Engineer: A tryptophan on a target loop marks this site. The target is the first OB fold domain-containing protein of the replication protein A 70 kDa DNA-binding subunit B/D, from Panicoideae, and the binder is an antibody Fv.

Target sequence: MGDILIPSLMVGDCSHSLCVRASRLWEFLDPQDDSRLLHTDLVLLDEEKNSIHAQIYPPLCQQFSALLDEGAVYNLKYFLVRKANRFYKPVENCNMISFTKWTTVEVVLQIPPAFPVCTYNLTPIE

Starting Fv: VH: QVQLQESGPGLVKPSQTLSLTCSFSGFSFSASRMVVGWIRQPSGKGLEWLAYIMYDDLKFYNPSLKSRLTISKDTSKNQVSLKITSVTAADTAVYFCARNKMGPPDYWGQGTLVTVSS VL: DIQMTQSTSSLSASVGDRVTITCRASQRIHDFLAWYQQKPGKAVKLLIYYARNLQSGVPSRFSGSGSGTDYTLTISSLQQEDFATYFCQQHLVYPETFGQGTKLEIK

Predicted structure:
């Protein structure tokens, strides 16, 4: 039960686990070449409605794309916490998550009834 | 306190198999999700990653050397071993083992010199 | 493979100096960059990971910066014990690769 909530994450940590819904999932493509994936993005939502942005970079994207479905709930482990990019903040959180080659994603089949289904505090992507 | 110590033969003849052992303390594979790996440094040259072994026995090898490398572990002895077959003078180096906790190598041994001499 | 280049092989500096050491990756590594200190006869020491995160027990005079392909290690006020070889490593993908090192020497 090594769960932590999003507000307790600290920049530089890489050993935590979270129980989160992948509230949003999208690909960010090169504006000049739409065959070139720059990163895969998520908005993650914990059981107390806290949100955080997450990114996956090539070549790691393919490893995780088969595992992640928008709307599903996961136990996410061994990700890197870093400062959010002020010029690309899909949510208000000052922190974000980067997936690493160590990150694990395990689907949660028995979702607690209180688990939120949407994010209310998304910011416009600039 | 995390400690790693390499042991090896010192001198190996060309074409033979080089065998190395990393003994460690202050962590174990059975207690956590750990990774142990091997890195080498030829004299006056840069570091080269060789292999990792994970707690669940998943293994990763440097592709340039993969056909010659075998990594294994003995969880009960807190040891990790590396074998390099068909050695040449190019395999002369200081060999390090190192641990990581799902990040970059955070604890390294002091290294052991292996010389391949014909 | 991602190649890591440290264009400066050695630097001379005095105690108290501000020193910068640079590292370039052959492609974007998204801040998956570590810095290490190596002294003869001693275990290699991790200083910085993910480009700018200070490893526990490392003095605050060490810092990392950069992005994309270009990264920098800075020592804000050089101490006697900081004379060593410093190398970078990308930790994004296998094989993890290292720079050739920059030796920091007493001037």
């Amino acid at each position: 039960m090594g769960d932590i909530l999003i507000p307790s994450l600290m920049v530089g940590d890489c050993s935590h686990s979270l129980c989160v819904r992948a509230s949003r999932l999208w690909e960010f493509l090169d504006p000049q070449d739409d065959s070139r994936l720059l990163h895969t993005d998520l908005v993650l939502l914990d059981e107390e409605k806290n949100s955080i942005h997450a990114q996956i970079y090539p070549p790691l994207c393919q490893q995780f794309s088969a595992l992640l479905d928008e709307g599903a709930v996961y136990n996410l482990k061994y990700f890197l916490v870093r400062k959010a990019n002020r010029f690309y903040k899909p949510v208000e959180n000052c922190n974000m998550i980067s997936f690493t080659k160590w990150t694990t994603v395990e689907v949660v089949l028995q979702i607690p009834p209180a688990f939120p289904v949407c994010t209310y505090n998304l910011t416009p992507i600039e | 306190q995390v400690q790693l110590q390499e042991s090896g033969p010192g001198l190996v003849k060309p074409s033979q198999t080089l065998s190395l052992t990393c003994s460690f303390s202050g962590f174990s594979f059975s207690a956590s999700r750990m990774v142990v790996g091997w890195i080498r440094q030829p004299s006056g040259k840069g570091l080269e990653w060789l292999a990792y072994i994970m707690y669940d026995d998943l293994k990763f090898y440097n592709p340039s050397l993969k056909s010659r490398l075998t990594i294994s572990k003995d969880t009960s002895k807190n040891q990790v071993s590396l074998k390099i077959t068909s050695v040449t003078a190019a395999d002369t180096a200081v060999y390090f083992c190192a641990r990581n906790k799902m990040g970059p190598p955070d604890y390294w041994g002091q290294g052991t010199l292996v010389t391949v001499s014909s | 493979d991602i190649q890591m280049t440290q264009s400066t092989s050695s630097l001379s500096a005095s105690v108290g100096d501000r020193v910068t050491i640079t590292c370039r990756a052959s492609q974007r590594i998204h801040d998956f960059l570590a810095w290490y200190q190596q002294k003869p006869g001693k275990a290699v020491k991790l200083l910085i990971y993910y480009a700018r995160n200070l490893q526990s027990g490392v003095p605050s005079r060490f810092s990392g910066s950069g992005s994309g392909t270009d990264y920098t290690l800075t020592i804000s006020s050089l101490q006697q014990e900081d004379f060593a070889t410093y190398f970078c490593q990308q930790h994004l993908v296998y094989p993890e690769t290292f720079g050739q090192g920059t030796k920091l020497e007493i001037k």

Analyst: That tryptophan is W102, and H:V35, H:M54 and H:M102 start out against it. H: and L: mark the binder's heavy and light chains, target residues have no prefix, and numbering is sequential along each chain. Every structure and effect on binding here is computed, not measured.

Engineer: H:L58, in CDR-H2, has no stable contact with the target. Would H:L58R make binding worse or better?

Analyst: Better, by prediction, so it enters the running best. The arginine only grazes T104. A long polar side chain may suit this edge of the site, but so light a contact explains little.

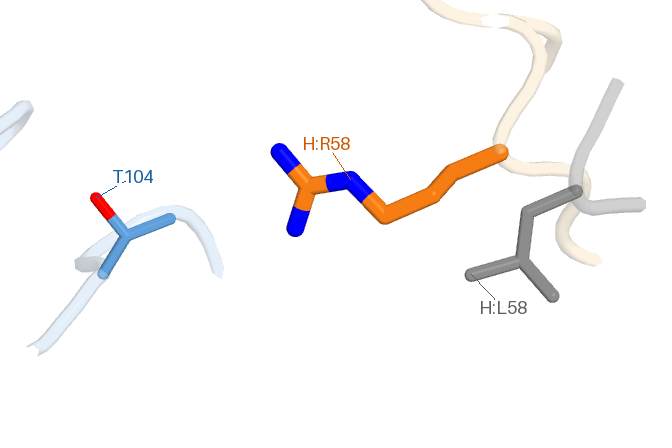
H:L58R near T104, with the old side chain gray, the new one orange and target residues blue. Here and below, any dashes link polar atoms that lie close in one sampled model; the discussion ignores those that don't recur across predictions.

Engineer: L:L92, in CDR-L3, brushes P58, P59, L60 and K101. How does L:L92V compare with the running best?

Analyst: Its predicted affinity falls far short, so leucine stays. The mutant cannot be placed on the target with confidence. Valine is shorter and branches next to the backbone, which might distort the loop.

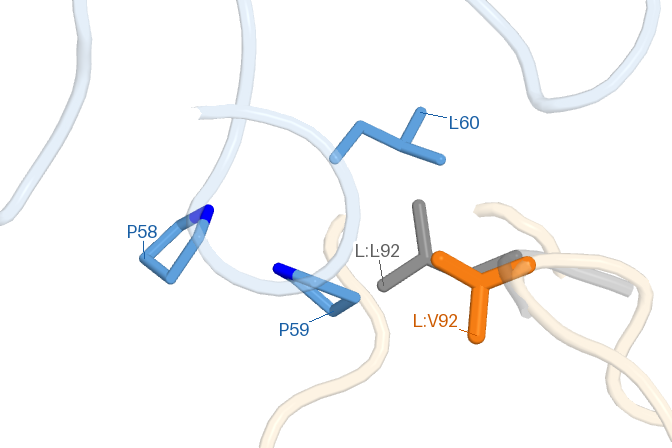
L:L92V beside P58, P59 and L60.

Engineer: H:M102, in CDR-H3, rests against Y78 and W102. Should I prioritize H:M102P?

Analyst: Yes, predicted binding rises, and the mutation is carried forward. Proline lies against C14, Y78 and F79. Elsewhere, H:R33 gains a salt bridge with D3, H:M54 reaches Y78, and H:R58 hydrogen-bonds to the W102 backbone. The H:Y55 hydrogen bond to Y78, the L:D31 salt bridge with R82 and the L:F32 contact with T100 are lost. Proline may stiffen the loop in a shape that seats the heavy chain better.

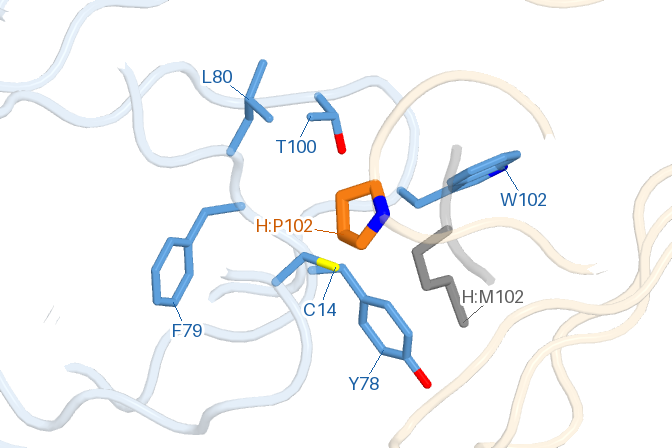
H:M102P among C14, Y78, F79 and W102.

Engineer: H:V36, in CDR-H1, makes no consistent target contact. What's the verdict on H:V36M?

Analyst: Neutral. Predicted binding is about the same, and valine stays. Methionine finds no steady partner either, probably because this position faces away from the target.

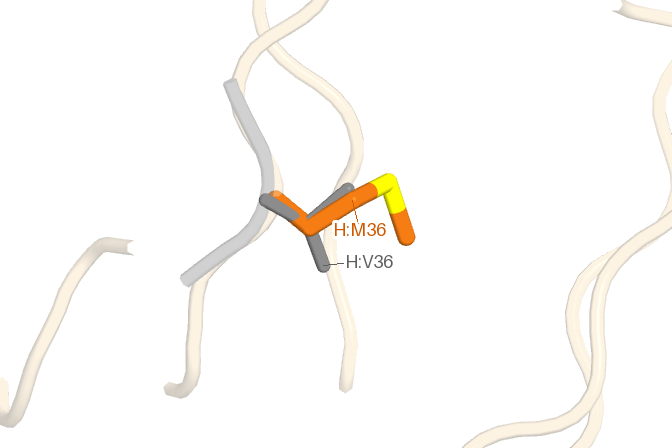
H:V36M, with no target residue close enough to draw.

Engineer: H:R33, in CDR-H1, pairs with D3, hydrogen-bonds to the S15 backbone and leans on Y78, with the like charge of K77 nearby. Would H:R33T help or hurt?

Analyst: Neither, in the predictions, so arginine remains. Threonine sits against S15 and Y78. Relief from repulsion by K77 may offset the lost salt bridge and hydrogen bond.

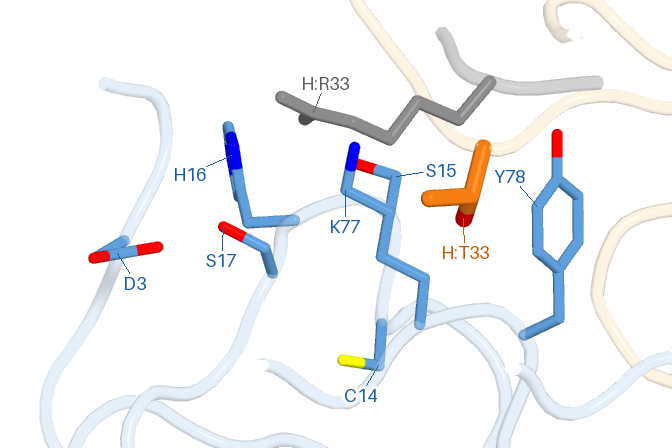
H:R33T near D3, S15, K77 and Y78.

Engineer: L:Y50, in CDR-L2, lies against L80 and R82 and hydrogen-bonds to the latter. How does L:Y50F compare?

Analyst: It closely matches the running best in predicted affinity and is not adopted. Phenylalanine keeps the packing without the hydrogen bond, suggesting that the hydroxyl adds little to what the ring provides.

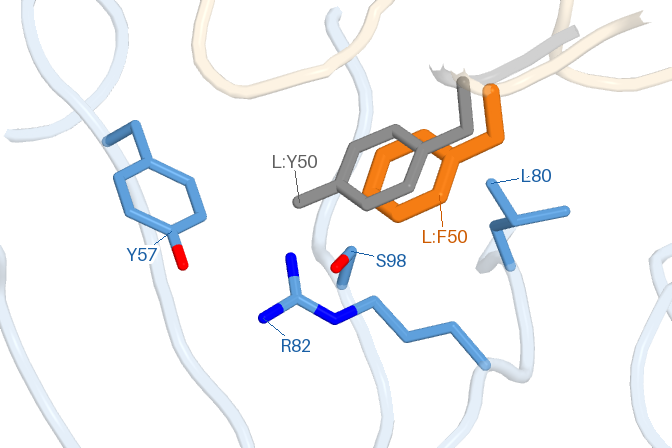
L:Y50F with Y57, L80, R82 and S98.

Engineer: H:V35, in CDR-H1, touches W102. Does H:V35A deserve priority?

Analyst: Not particularly. Modelled binding is essentially unchanged, so valine stays. Alanine still meets W102, which gains a hydrogen bond from H:Y52 and contact with H:P102. Meanwhile L:H30 loses its hydrogen bond to the P58 backbone, and L:L92 comes off P59 and L60. The gains and losses may cancel.

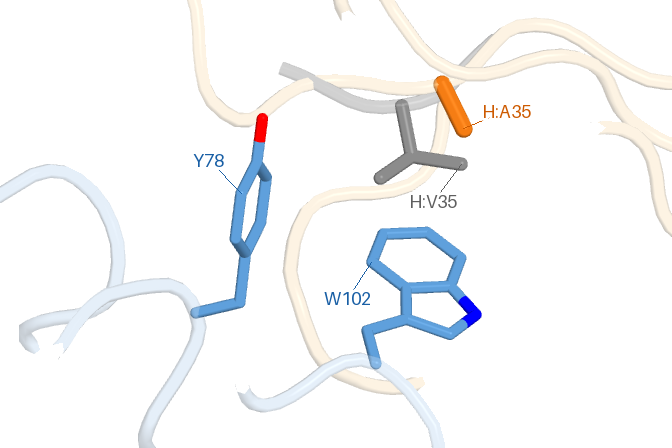
H:V35A beside Y78 and W102.

Engineer: L:V93, in CDR-L3, sits against P59. What's the verdict on L:V93E?

Analyst: Unfavorable, with weaker predicted binding, so it is dropped. Glutamate only skims P59 and K101, and L:L92 loses contact with L60. A carboxylate probably suits this nonpolar patch poorly, since it is costly to strip of water.

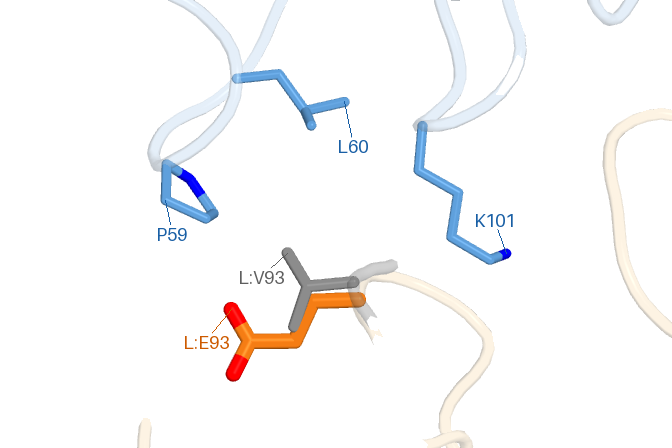
L:V93E near P59, L60 and K101.

Engineer: H:Y52, in CDR-H2, presses on W102. Would H:Y52F bind worse or better?

Analyst: Neither, as modelled, and the running best keeps tyrosine. Phenylalanine also presses on W102, so the hydroxyl appears dispensable.

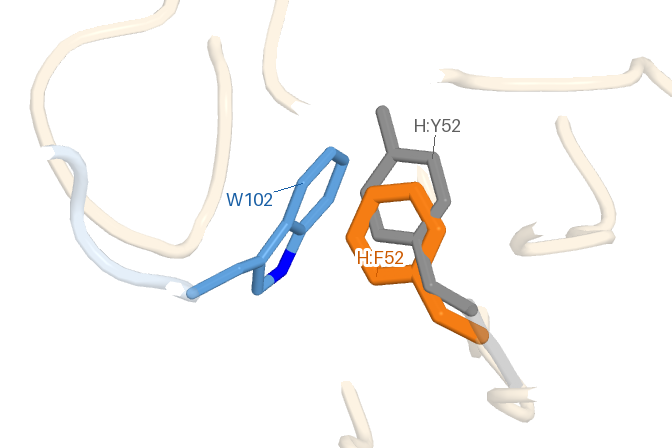
H:Y52F next to W102.

Engineer: L:Y94, in CDR-L3, now makes only slight contact with K101. How does L:Y94F compare with the running best?

Analyst: It outperforms it in predicted affinity and takes its place. Phenylalanine settles against both K101 and W102. L:F32 regains T100 and L:V93 reaches L60, while H:N100 eases off W102, and H:K101 and H:P102 leave C14. Without a hydroxyl to keep hydrated, the ring may fit more snugly by the tryptophan and the lysine's hydrocarbon stem.

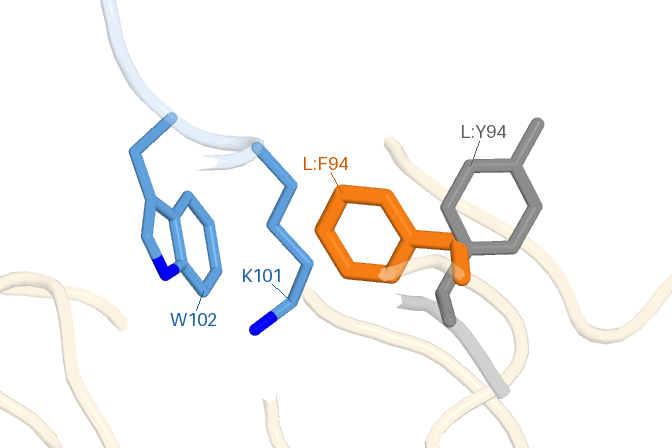
L:Y94F beside K101 and W102.

Engineer: L:H91, in CDR-L3, hydrogen-bonds to K101 through its own backbone. Should I prioritize L:H91R?

Analyst: There is no particular reason to. Computed binding hardly changes, and histidine stays. Arginine keeps the backbone bond, which may explain the tolerance. It brings a like charge close to K101, while the similar pairing of H:R33 with K77 disappears.

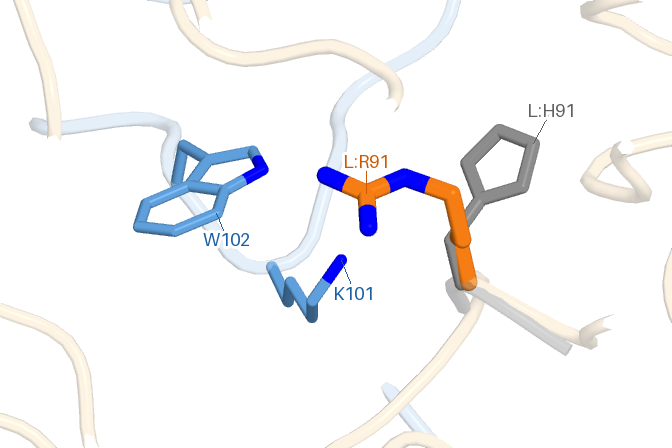
L:H91R near K101 and W102.

Engineer: H:F60, in CDR-H2, lies against W102. What's the verdict on H:F60R?

Analyst: Unfavorable. Predicted binding weakens, so phenylalanine stays. Arginine holds no stable target contact, although H:P102 regains C14. A flexible, charged side chain probably prefers solvent, leaving part of the tryptophan uncovered.

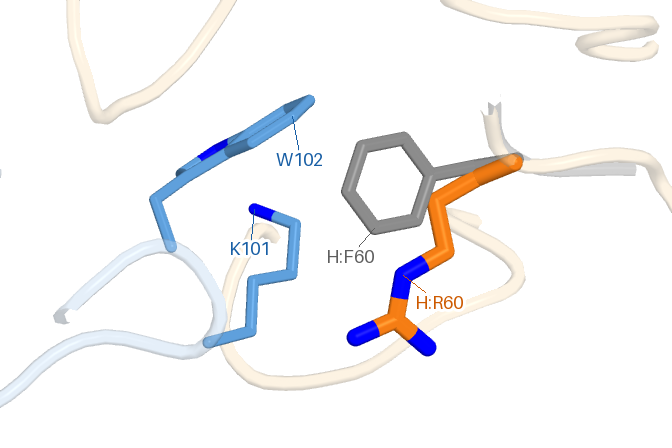
H:F60R with K101 and W102.

Engineer: H:Y52 still has its ring against W102. Would H:Y52I make binding worse or better?

Analyst: Worse, by prediction, and it is set aside. Isoleucine touches W102, but H:F60 loses that residue, H:Y55 loses Y78 and L:V93 loses L60. Since phenylalanine is tolerated here, the position seems to need a flat aromatic ring, perhaps to keep its neighbors in place.

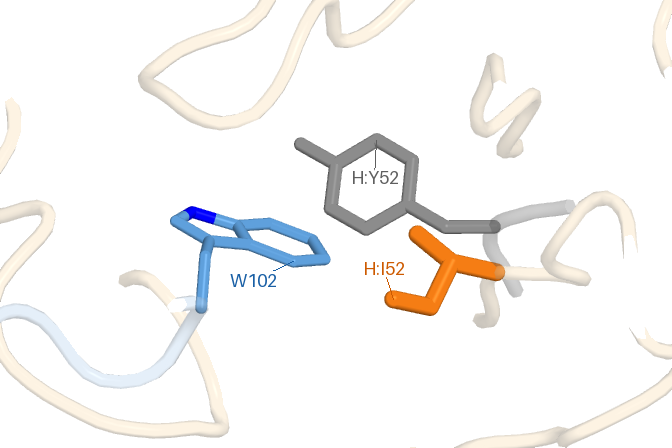
H:Y52I next to W102.

Engineer: L:V93 now contacts both P59 and L60. How does L:V93K compare?

Analyst: It falls short of the running best in predicted affinity, so valine stays. Lysine keeps P59 but not L60, and L:F32 loses Y57, while H:K101 regains C14. With both charges disfavored, this patch likely prefers a compact nonpolar side chain.

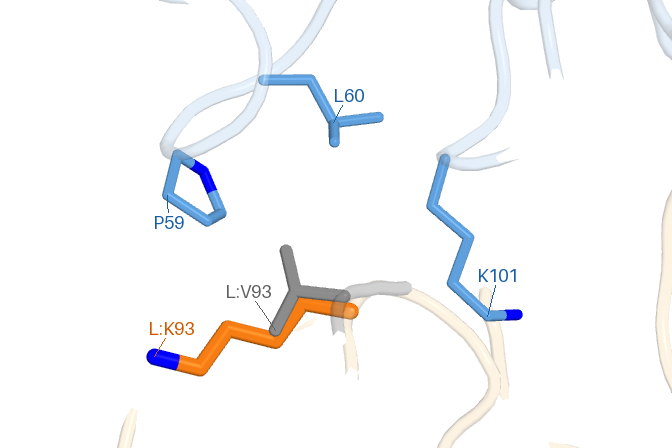
L:V93K near P59, L60 and K101.

Engineer: H:N100, in CDR-H3, just grazes W102. Should I prioritize H:N100E?

Analyst: No, predicted binding falls sharply, and asparagine stays. Glutamate actually makes fuller contact with W102, so contacts alone do not explain the drop. One possibility is that it buries an unpaired charge beside the ring.

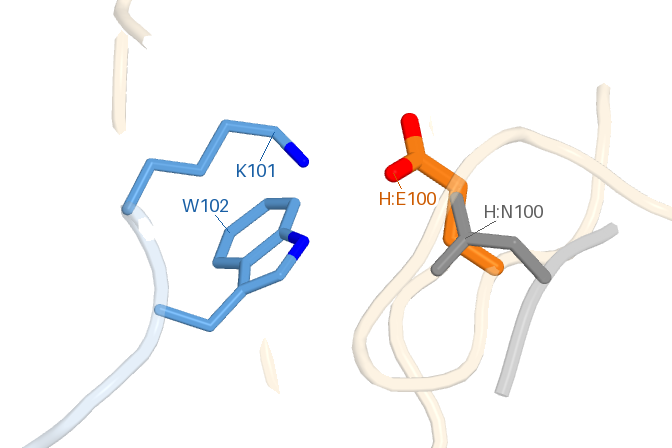
H:N100E beside K101 and W102.

Engineer: Which design is best overall?

Analyst: The one carrying H:L58R, H:M102P and L:Y94F. It is predicted to bind far better than the start, with moderate confidence in the modelled interface.

Its sequence: VH: QVQLQESGPGLVKPSQTLSLTCSFSGFSFSASRMVVGWIRQPSGKGLEWLAYIMYDDRKFYNPSLKSRLTISKDTSKNQVSLKITSVTAADTAVYFCARNKPGPPDYWGQGTLVTVSS VL: DIQMTQSTSSLSASVGDRVTITCRASQRIHDFLAWYQQKPGKAVKLLIYYARNLQSGVPSRFSGSGSGTDYTLTISSLQQEDFATYFCQQHLVFPETFGQGTKLEIK

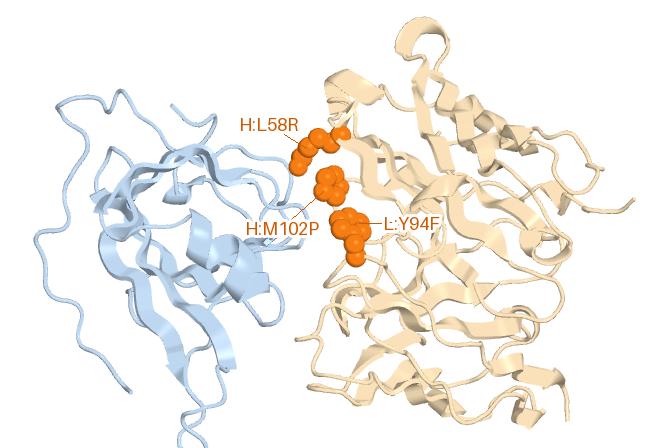
The whole complex, with the target pale blue, the binder pale orange and the side chains from H:L58R, H:M102P and L:Y94F as orange spheres.

Engineer: What does this target want from a binder?

Analyst: The predictions favor a nonpolar, largely aromatic cradle for W102, formed by H:V35, H:Y52, H:M54, H:F60, H:P102 and L:F94. That means keeping rings at H:52 and H:60, with phenylalanine over tyrosine at L:94 and proline over methionine at H:102. The proline also covers Y78, alongside H:M54 and H:Y55. At the edge, arginine is preferred to leucine at H:58.

On the light chain, they favor leucine at L:92 and valine at L:93, by the P59 and L60 patch. K101 is held by a salt bridge from L:E96 and the backbone of L:H91, while L:H30 and L:F32 cover Y57, and the L:Y50 ring covers L80 and R82. The hydroxyls of H:Y52 and L:Y50 and the H:R33 salt bridge each appear optional.

The predictions argue against shortening L:92 to valine, placing either charge at L:93, and bringing charge to the tryptophan with arginine at H:60 or, especially, glutamate at H:100.